# Nanobody design against a ribosomal protein bS18 acetyltransferase

## The starting design and how it sat

The starting design was a nanobody (VHH) set against the [ribosomal protein bS18]-alanine N-acetyltransferase of Monoglobus pectinilyticus, chiefly through its long CDR3 loop. All structures and effects on binding described here came from computer prediction, not from experiments.

Target sequence: MDMIFKPMDESHIDRLLKIEEKCFLGDSWTRLMFESEVKNKISSFIVALSNDEEAILGYCCVWFIADFAEITNIAVSPEFWRQGIGKTILYYIIEKSKKNKCKYINLEVKSTNIAAISLYEKMGFVSVGQRKKYYKDNSDAILMTKDL

Starting binder sequence: QVQLVETGGGLVQAGGSLRLSCAASGRTFGIKAMAWFRQAPGTEREFVALIFRLGRTAYADSVKGRFVISRDNDKNMAYLQMNSLKSEDTAIYYCGALVPRGGNEGVLAGSKLYWGQGTQVTVSS

Residues are numbered sequentially along each chain, not by an antibody scheme. In CDR3, Gly106, Leu108, Ala109 and Ser111 hydrogen bonded backbone to backbone with the target strand running from Thr72 to Val76. Binder Arg101, Glu105 and Lys112 formed salt bridges with target Glu20, Arg82 and Asp27, respectively. CDR1 lay against target Tyr134 and Glu70, CDR2 against Phe68, and the framework against Ile42, Trp63 and Ile65.

## CDR3 around target Phe24 and Lys110

The first variant changed Gly102 to Arg and Ala109 to Phe, both in CDR3, and predicted affinity held level. Arg102 gained a backbone hydrogen bond to target Asp27, but Phe109 made only glancing contacts and lost alanine's bond to target Ile74. Binder Gly106 also let go of target Val76. Neither edit was kept.

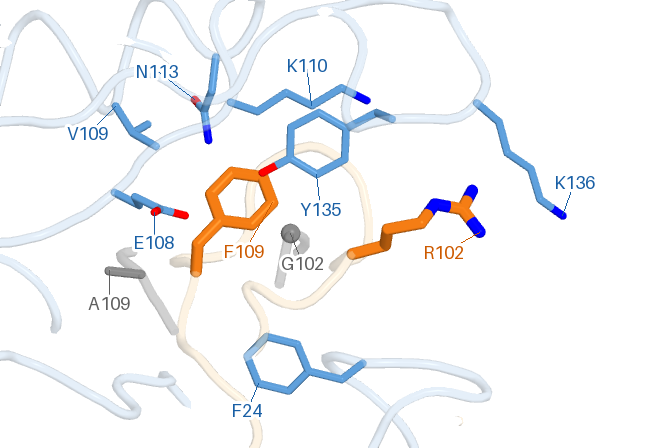
Gly102 to Arg and Ala109 to Phe near target Phe24, Glu108 and Lys110, with old side chains in gray, new ones in orange and target residues in blue. Only one of the repeated predictions is pictured each time, with dashes for its possible hydrogen bonds; the text follows the consensus of the predictions, so the two can differ.

Phe52 to Tyr in CDR2, with Gly103 to Tyr in CDR3, left predicted binding about the same. Tyr52 stayed on target Phe68 and added a hydrogen bond to Glu70. Tyr103 rested against target Phe24 and Lys110, which glycine had only brushed. The extra contacts brought no evident benefit, and the starting design stayed.

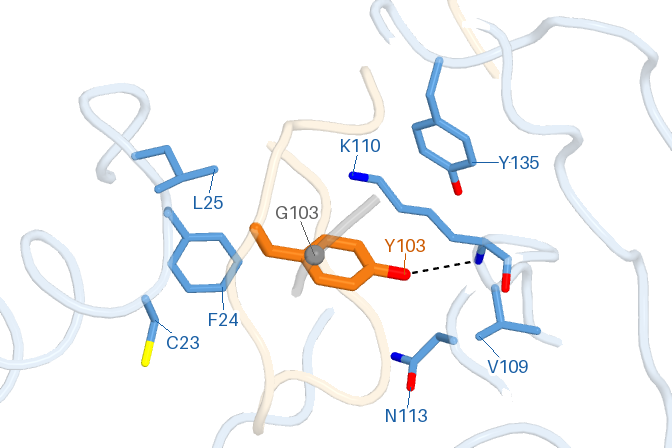
Gly103 to Tyr, with target Phe24 and Lys110.

With Gly103 to Asp and Gly110 to Leu in CDR3, predicted affinity fell sharply. Asp103 formed a salt bridge with target Lys110, and Leu110 leaned on target Phe24, neither of which explained the fall. Gly110 had lain beside target Thr72 and Asn73, where a bulky side chain may fit poorly.

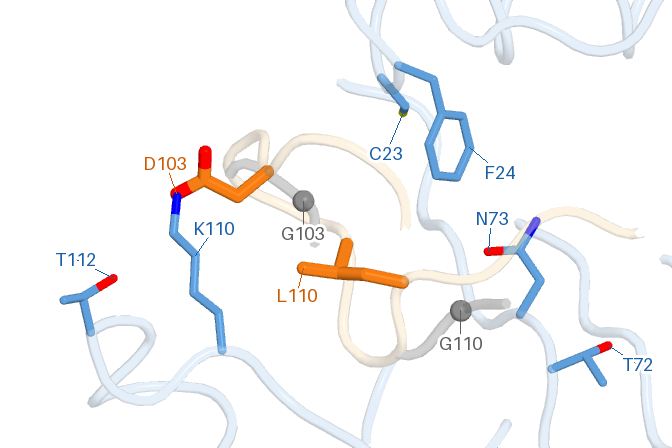
Gly103 to Asp and Gly110 to Leu, with target Phe24, Thr72, Asn73 and Lys110.

Asn104 to Tyr and Ser111 to Gly, also in CDR3, gave a poorer predicted binder. Tyr104 traded a backbone bond with target Cys23 for contact with Leu25. Gly111 kept serine's backbone bonds, but binder Leu108 lost its own to target Ile74, suggesting a looser hold on the strand.

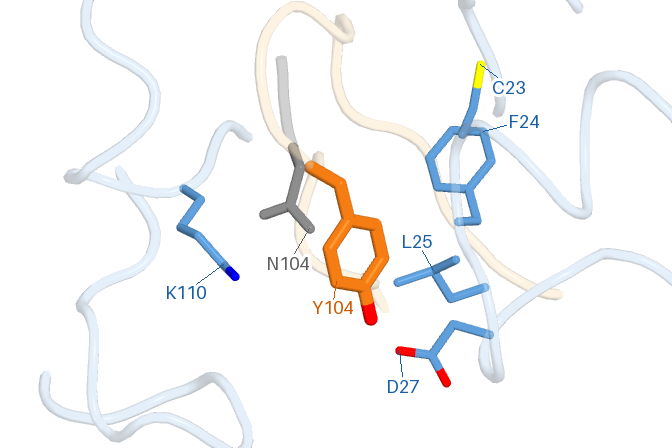
Asn104 to Tyr beside target Cys23, Phe24 and Leu25.

Predicted affinity hardly moved with Arg27 to Asp in CDR1 and Gly102 to Leu in CDR3. Asp27 removed a positive charge from beside target Lys136 but found no lasting partner. Leu102 settled against target Lys110, Tyr135 and Asp137, while binder Gly30 lost its bond to target Tyr134.

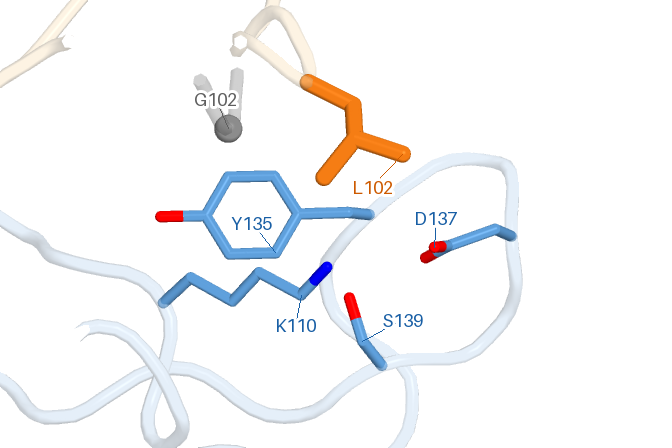
Gly102 to Leu among target Lys110, Tyr135 and Asp137.

## Target Trp81, Tyr134 and the acidic patch

The variant with Glu105 to Trp and Leu113 to Val, both in CDR3, was predicted to bind about as well as the start. Trp105 stayed against target Trp81 but gave up the salt bridge to Arg82, and Val113 still reached target Trp63. That salt bridge therefore seemed dispensable in this pairing.

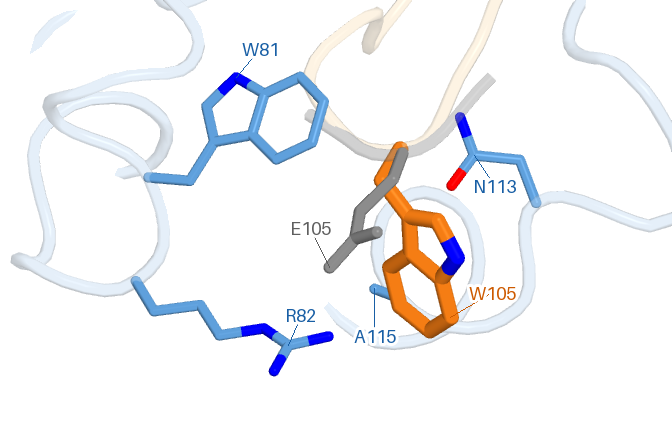
Glu105 to Trp beside target Trp81 and Arg82.

Changing Pro100 to Ser and Val107 to Trp in CDR3 made no real difference to predicted affinity. Ser100 remained on target Tyr134 and added a hydrogen bond to Glu108. Trp107 met target Gly86 and Leu119, whereas valine had lain on Cys23 and Phe24, so one set of contacts may simply have replaced another.

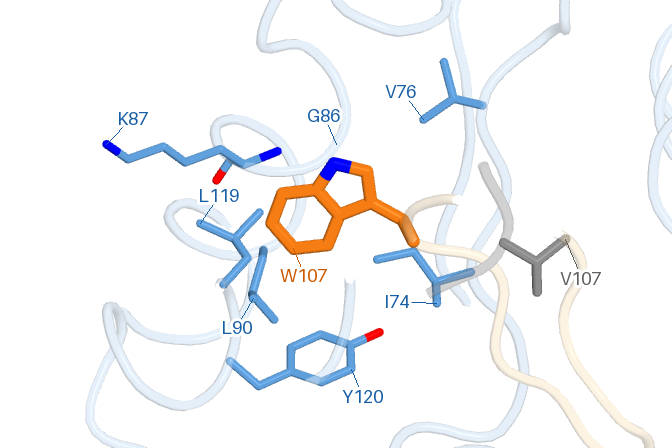
Val107 to Trp, with target Ile74, Gly86 and Leu119.

Lys32 to His in CDR1 and Ala58 to Ser in CDR2 lowered predicted affinity. His32 hydrogen bonded to target Glu108 but lost lysine's salt bridge with Glu70, and Ser58 no longer rested on target Phe68. A short, mostly neutral histidine probably suits these glutamates less well, although either edit could have been responsible.

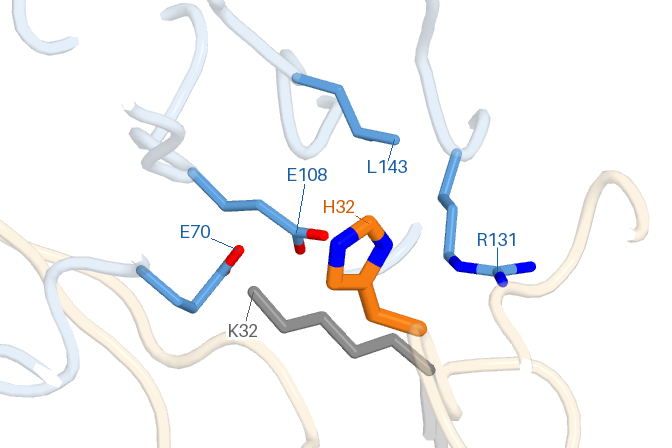
Lys32 to His near target Glu70 and Glu108.

## CDR3 along the target strand

Ala109 to Phe, paired in CDR3 with Lys112 to Pro, made a poorer predicted binder. Phe109 kept its backbone bond to target Ile74 and touched target Val109 and Lys110. Pro112 still met target Trp29, but lost lysine's links to Asp27, Ser28 and Met33. Binder Gly106 and Leu108 lost their strand bonds too. Since Phe109 had been tolerated earlier, proline was the likelier cause.

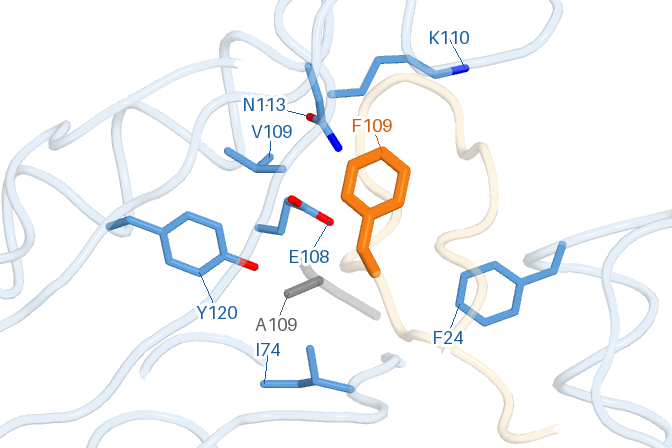
Ala109 to Phe, with target Ile74, Val109 and Lys110.

Predicted affinity fell with Ala58 to Met in CDR2 and Gly106 to Lys in CDR3. Met58 contacted target Ile65 in place of Phe68. Lys106 lost glycine's bond to target Val76 and brought a positive charge close to Arg82, while binder Leu108 lost its bond to target Ile74. Repulsion and disturbed backbone pairing were both plausible causes.

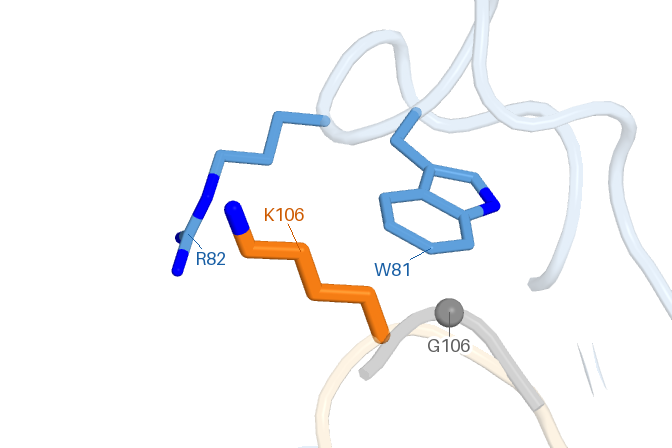
Gly106 to Lys beside target Trp81 and Arg82.

Gly110 to Pro with Leu113 to Trp, both in CDR3, produced a far poorer predicted binder. Trp113 lay on target Trp63, as leucine had, and Pro110 met target Phe24. Their neighbours Ala109 and Ser111 lost backbone bonds to target Ile74 and Trp29, respectively. Proline's rigid ring may have prevented a loop shape that glycine allowed.

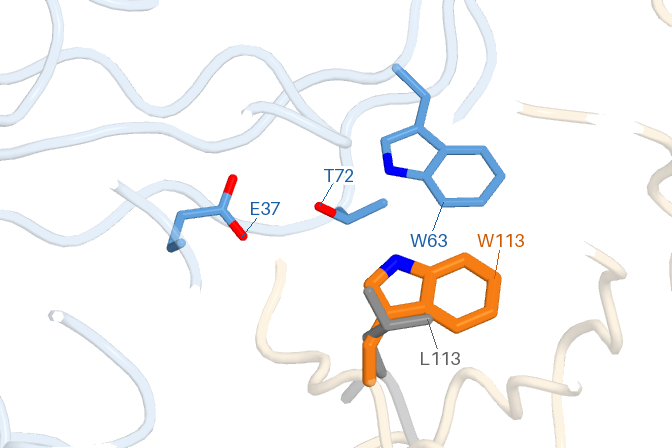
Leu113 to Trp, with target Glu37, Trp63 and Thr72.

## Target Lys110 and the flanks of the strand

With Phe29 to Ser in CDR1 and Gly102 to Asp in CDR3, predicted affinity rose. Ser29 gave up the ring's contact with target Tyr134. Asp102 formed a salt bridge with target Lys110 and lay against Leu25 and Tyr135, while binder Ser111 gained bonds to target Thr72 and Asn73. Variants with Arg or Leu at 102 had brought no gain, which pointed to the negative charge, though Ser29 may have contributed. Both edits were carried forward in the best design so far.

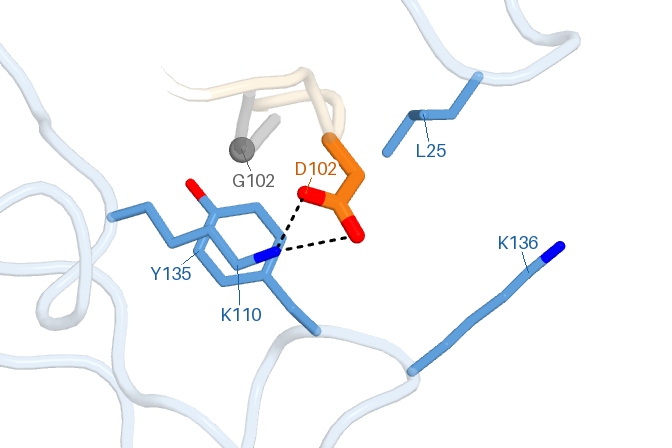
Gly102 to Asp among target Leu25, Lys110 and Tyr135.

Against that design, Leu108 to Ile and Gly110 to Tyr in CDR3 cut predicted affinity steeply. Ile108 still touched target Ile74 and Gly86 but lost the backbone bond to Ile74, and Tyr110 pressed on target Phe24. Binder Gly106 and Ser111 also lost strand bonds, again suggesting that the loop could not easily accommodate a side chain at 110.

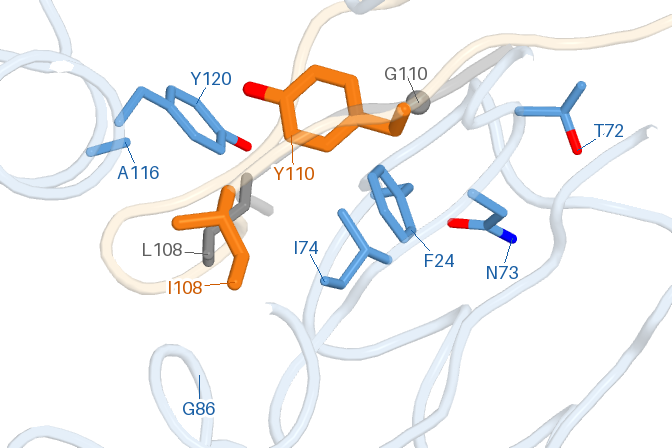
Leu108 to Ile and Gly110 to Tyr, with target Phe24, Ile74, Gly86 and Tyr120.

The CDR3 edits Arg101 to Tyr and Gly106 to Trp yielded a poorer predicted binder than the best design so far. Tyr101 stayed on target Phe24 and Asp27 but lost arginine's salt bridge to Glu20 and its contact with Trp29. Trp106 kept the bond to target Val76 and reached Pro78 and Trp81. The missing charge was the more visible explanation, but the edits were not tested apart.

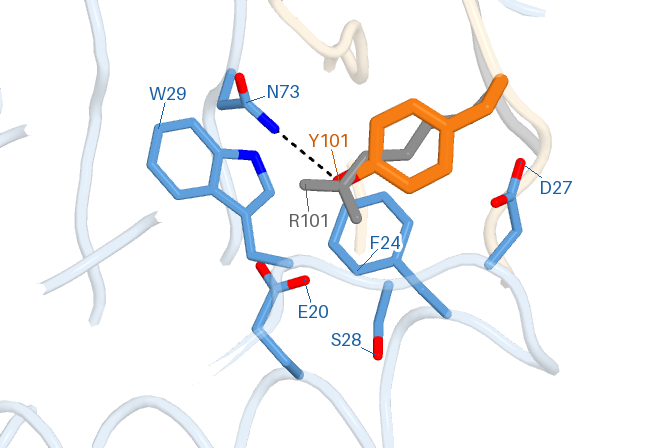
Arg101 to Tyr, with target Glu20, Phe24, Asp27 and Trp29.

## The target's sheet and the Tyr134 loop

Lys32 to Arg in CDR1 and Ala109 to Val in CDR3 made a better predicted binder. Arg32 formed salt bridges with target Glu70 and Glu108, where lysine had bridged only to Glu70. Val109 kept the backbone bond to target Ile74 and nestled against Ile71, Thr72, Asn73 and Leu107. Arginine's broad charged group and valine's compact branch may both have helped, and both were kept.

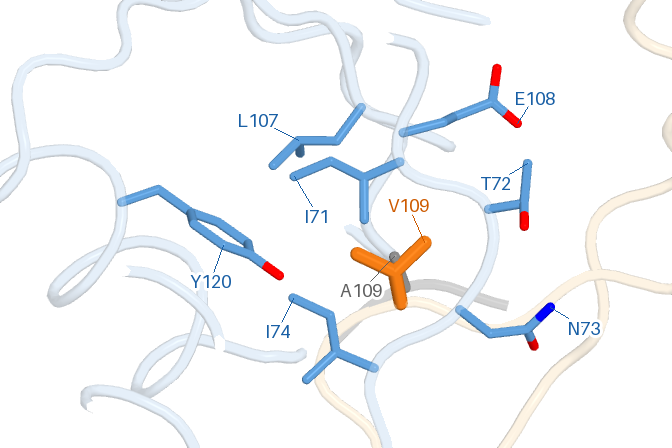
Ala109 to Val, with target Ile71, Thr72, Asn73, Ile74 and Leu107.

When Arg53 to Trp in CDR2 and Pro100 to Val in CDR3 were added, predicted affinity rose. Trp53 lay against target Arg131, probably replacing repulsion between arginines with favorable aromatic contact. Val100 lost proline's backbone bond to target Tyr134 but touched both Tyr134 and Tyr135. CDR1 also gained hydrogen bonds to target Arg131 and Tyr134. The pair was retained, with each edit's share unknown.

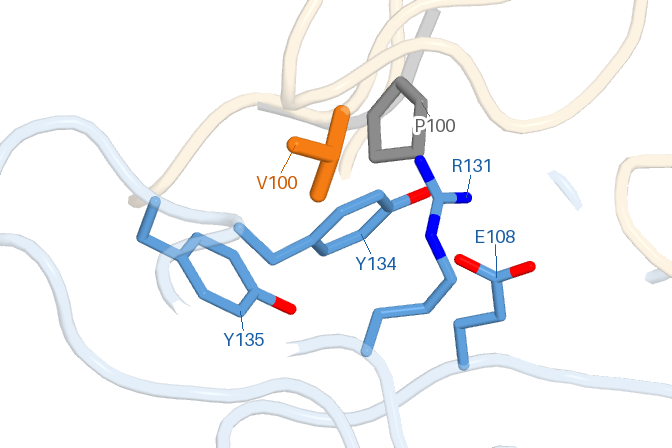
Pro100 to Val near target Arg131, Tyr134 and Tyr135.

## The whole interface

The best design overall carried Phe29 to Ser, Lys32 to Arg, Arg53 to Trp, Pro100 to Val, Gly102 to Asp and Ala109 to Val. It was a far better predicted binder than the start, with a confidently modelled interface. In it, Arg32 kept its salt bridge to target Glu70 but only rested against Glu108.

Final binder sequence: QVQLVETGGGLVQAGGSLRLSCAASGRTSGIRAMAWFRQAPGTEREFVALIFWLGRTAYADSVKGRFVISRDNDKNMAYLQMNSLKSEDTAIYYCGALVVRDGNEGVLVGSKLYWGQGTQVTVSS

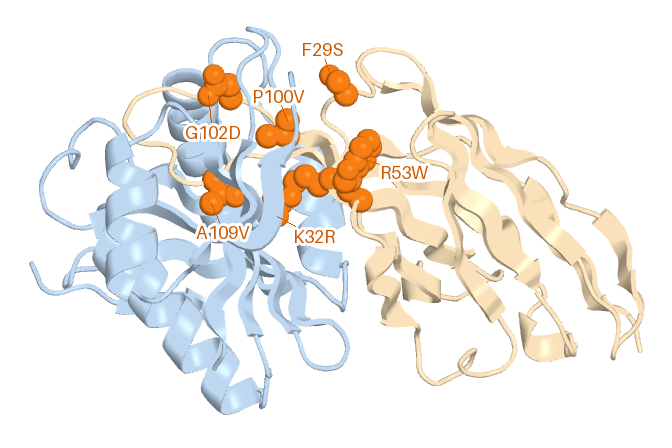
The final complex, with the target in pale blue, the binder in pale orange and side chains that differ from the start as orange spheres.

The predictions favored a CDR3 whose backbone stayed paired with target Thr72 to Val76, with Leu at binder position 108, a compact hydrophobic residue at 109 and Gly at 110. Around it they favored complementary charges: binder Arg32, Arg101 and Lys112 facing target Glu70, Glu20 and Asp27, and binder Asp102 facing target Lys110. They also favored an aromatic residue at 53 against target Arg131, together with a small hydrophobic one at 100 against target Tyr134 and Tyr135.

Because edits came in pairs, these preferences remain inferences. The clearest thing to avoid was replacing binder Gly110, which always accompanied a large fall in predicted affinity. Variants that replaced Gly106, removed the positive charge at 32, 101 or 112, or broke the backbone bond between binder 108 and target Ile74 were also poorer predicted binders. Adding large rings at 103, 105 or 107 brought no predicted gain.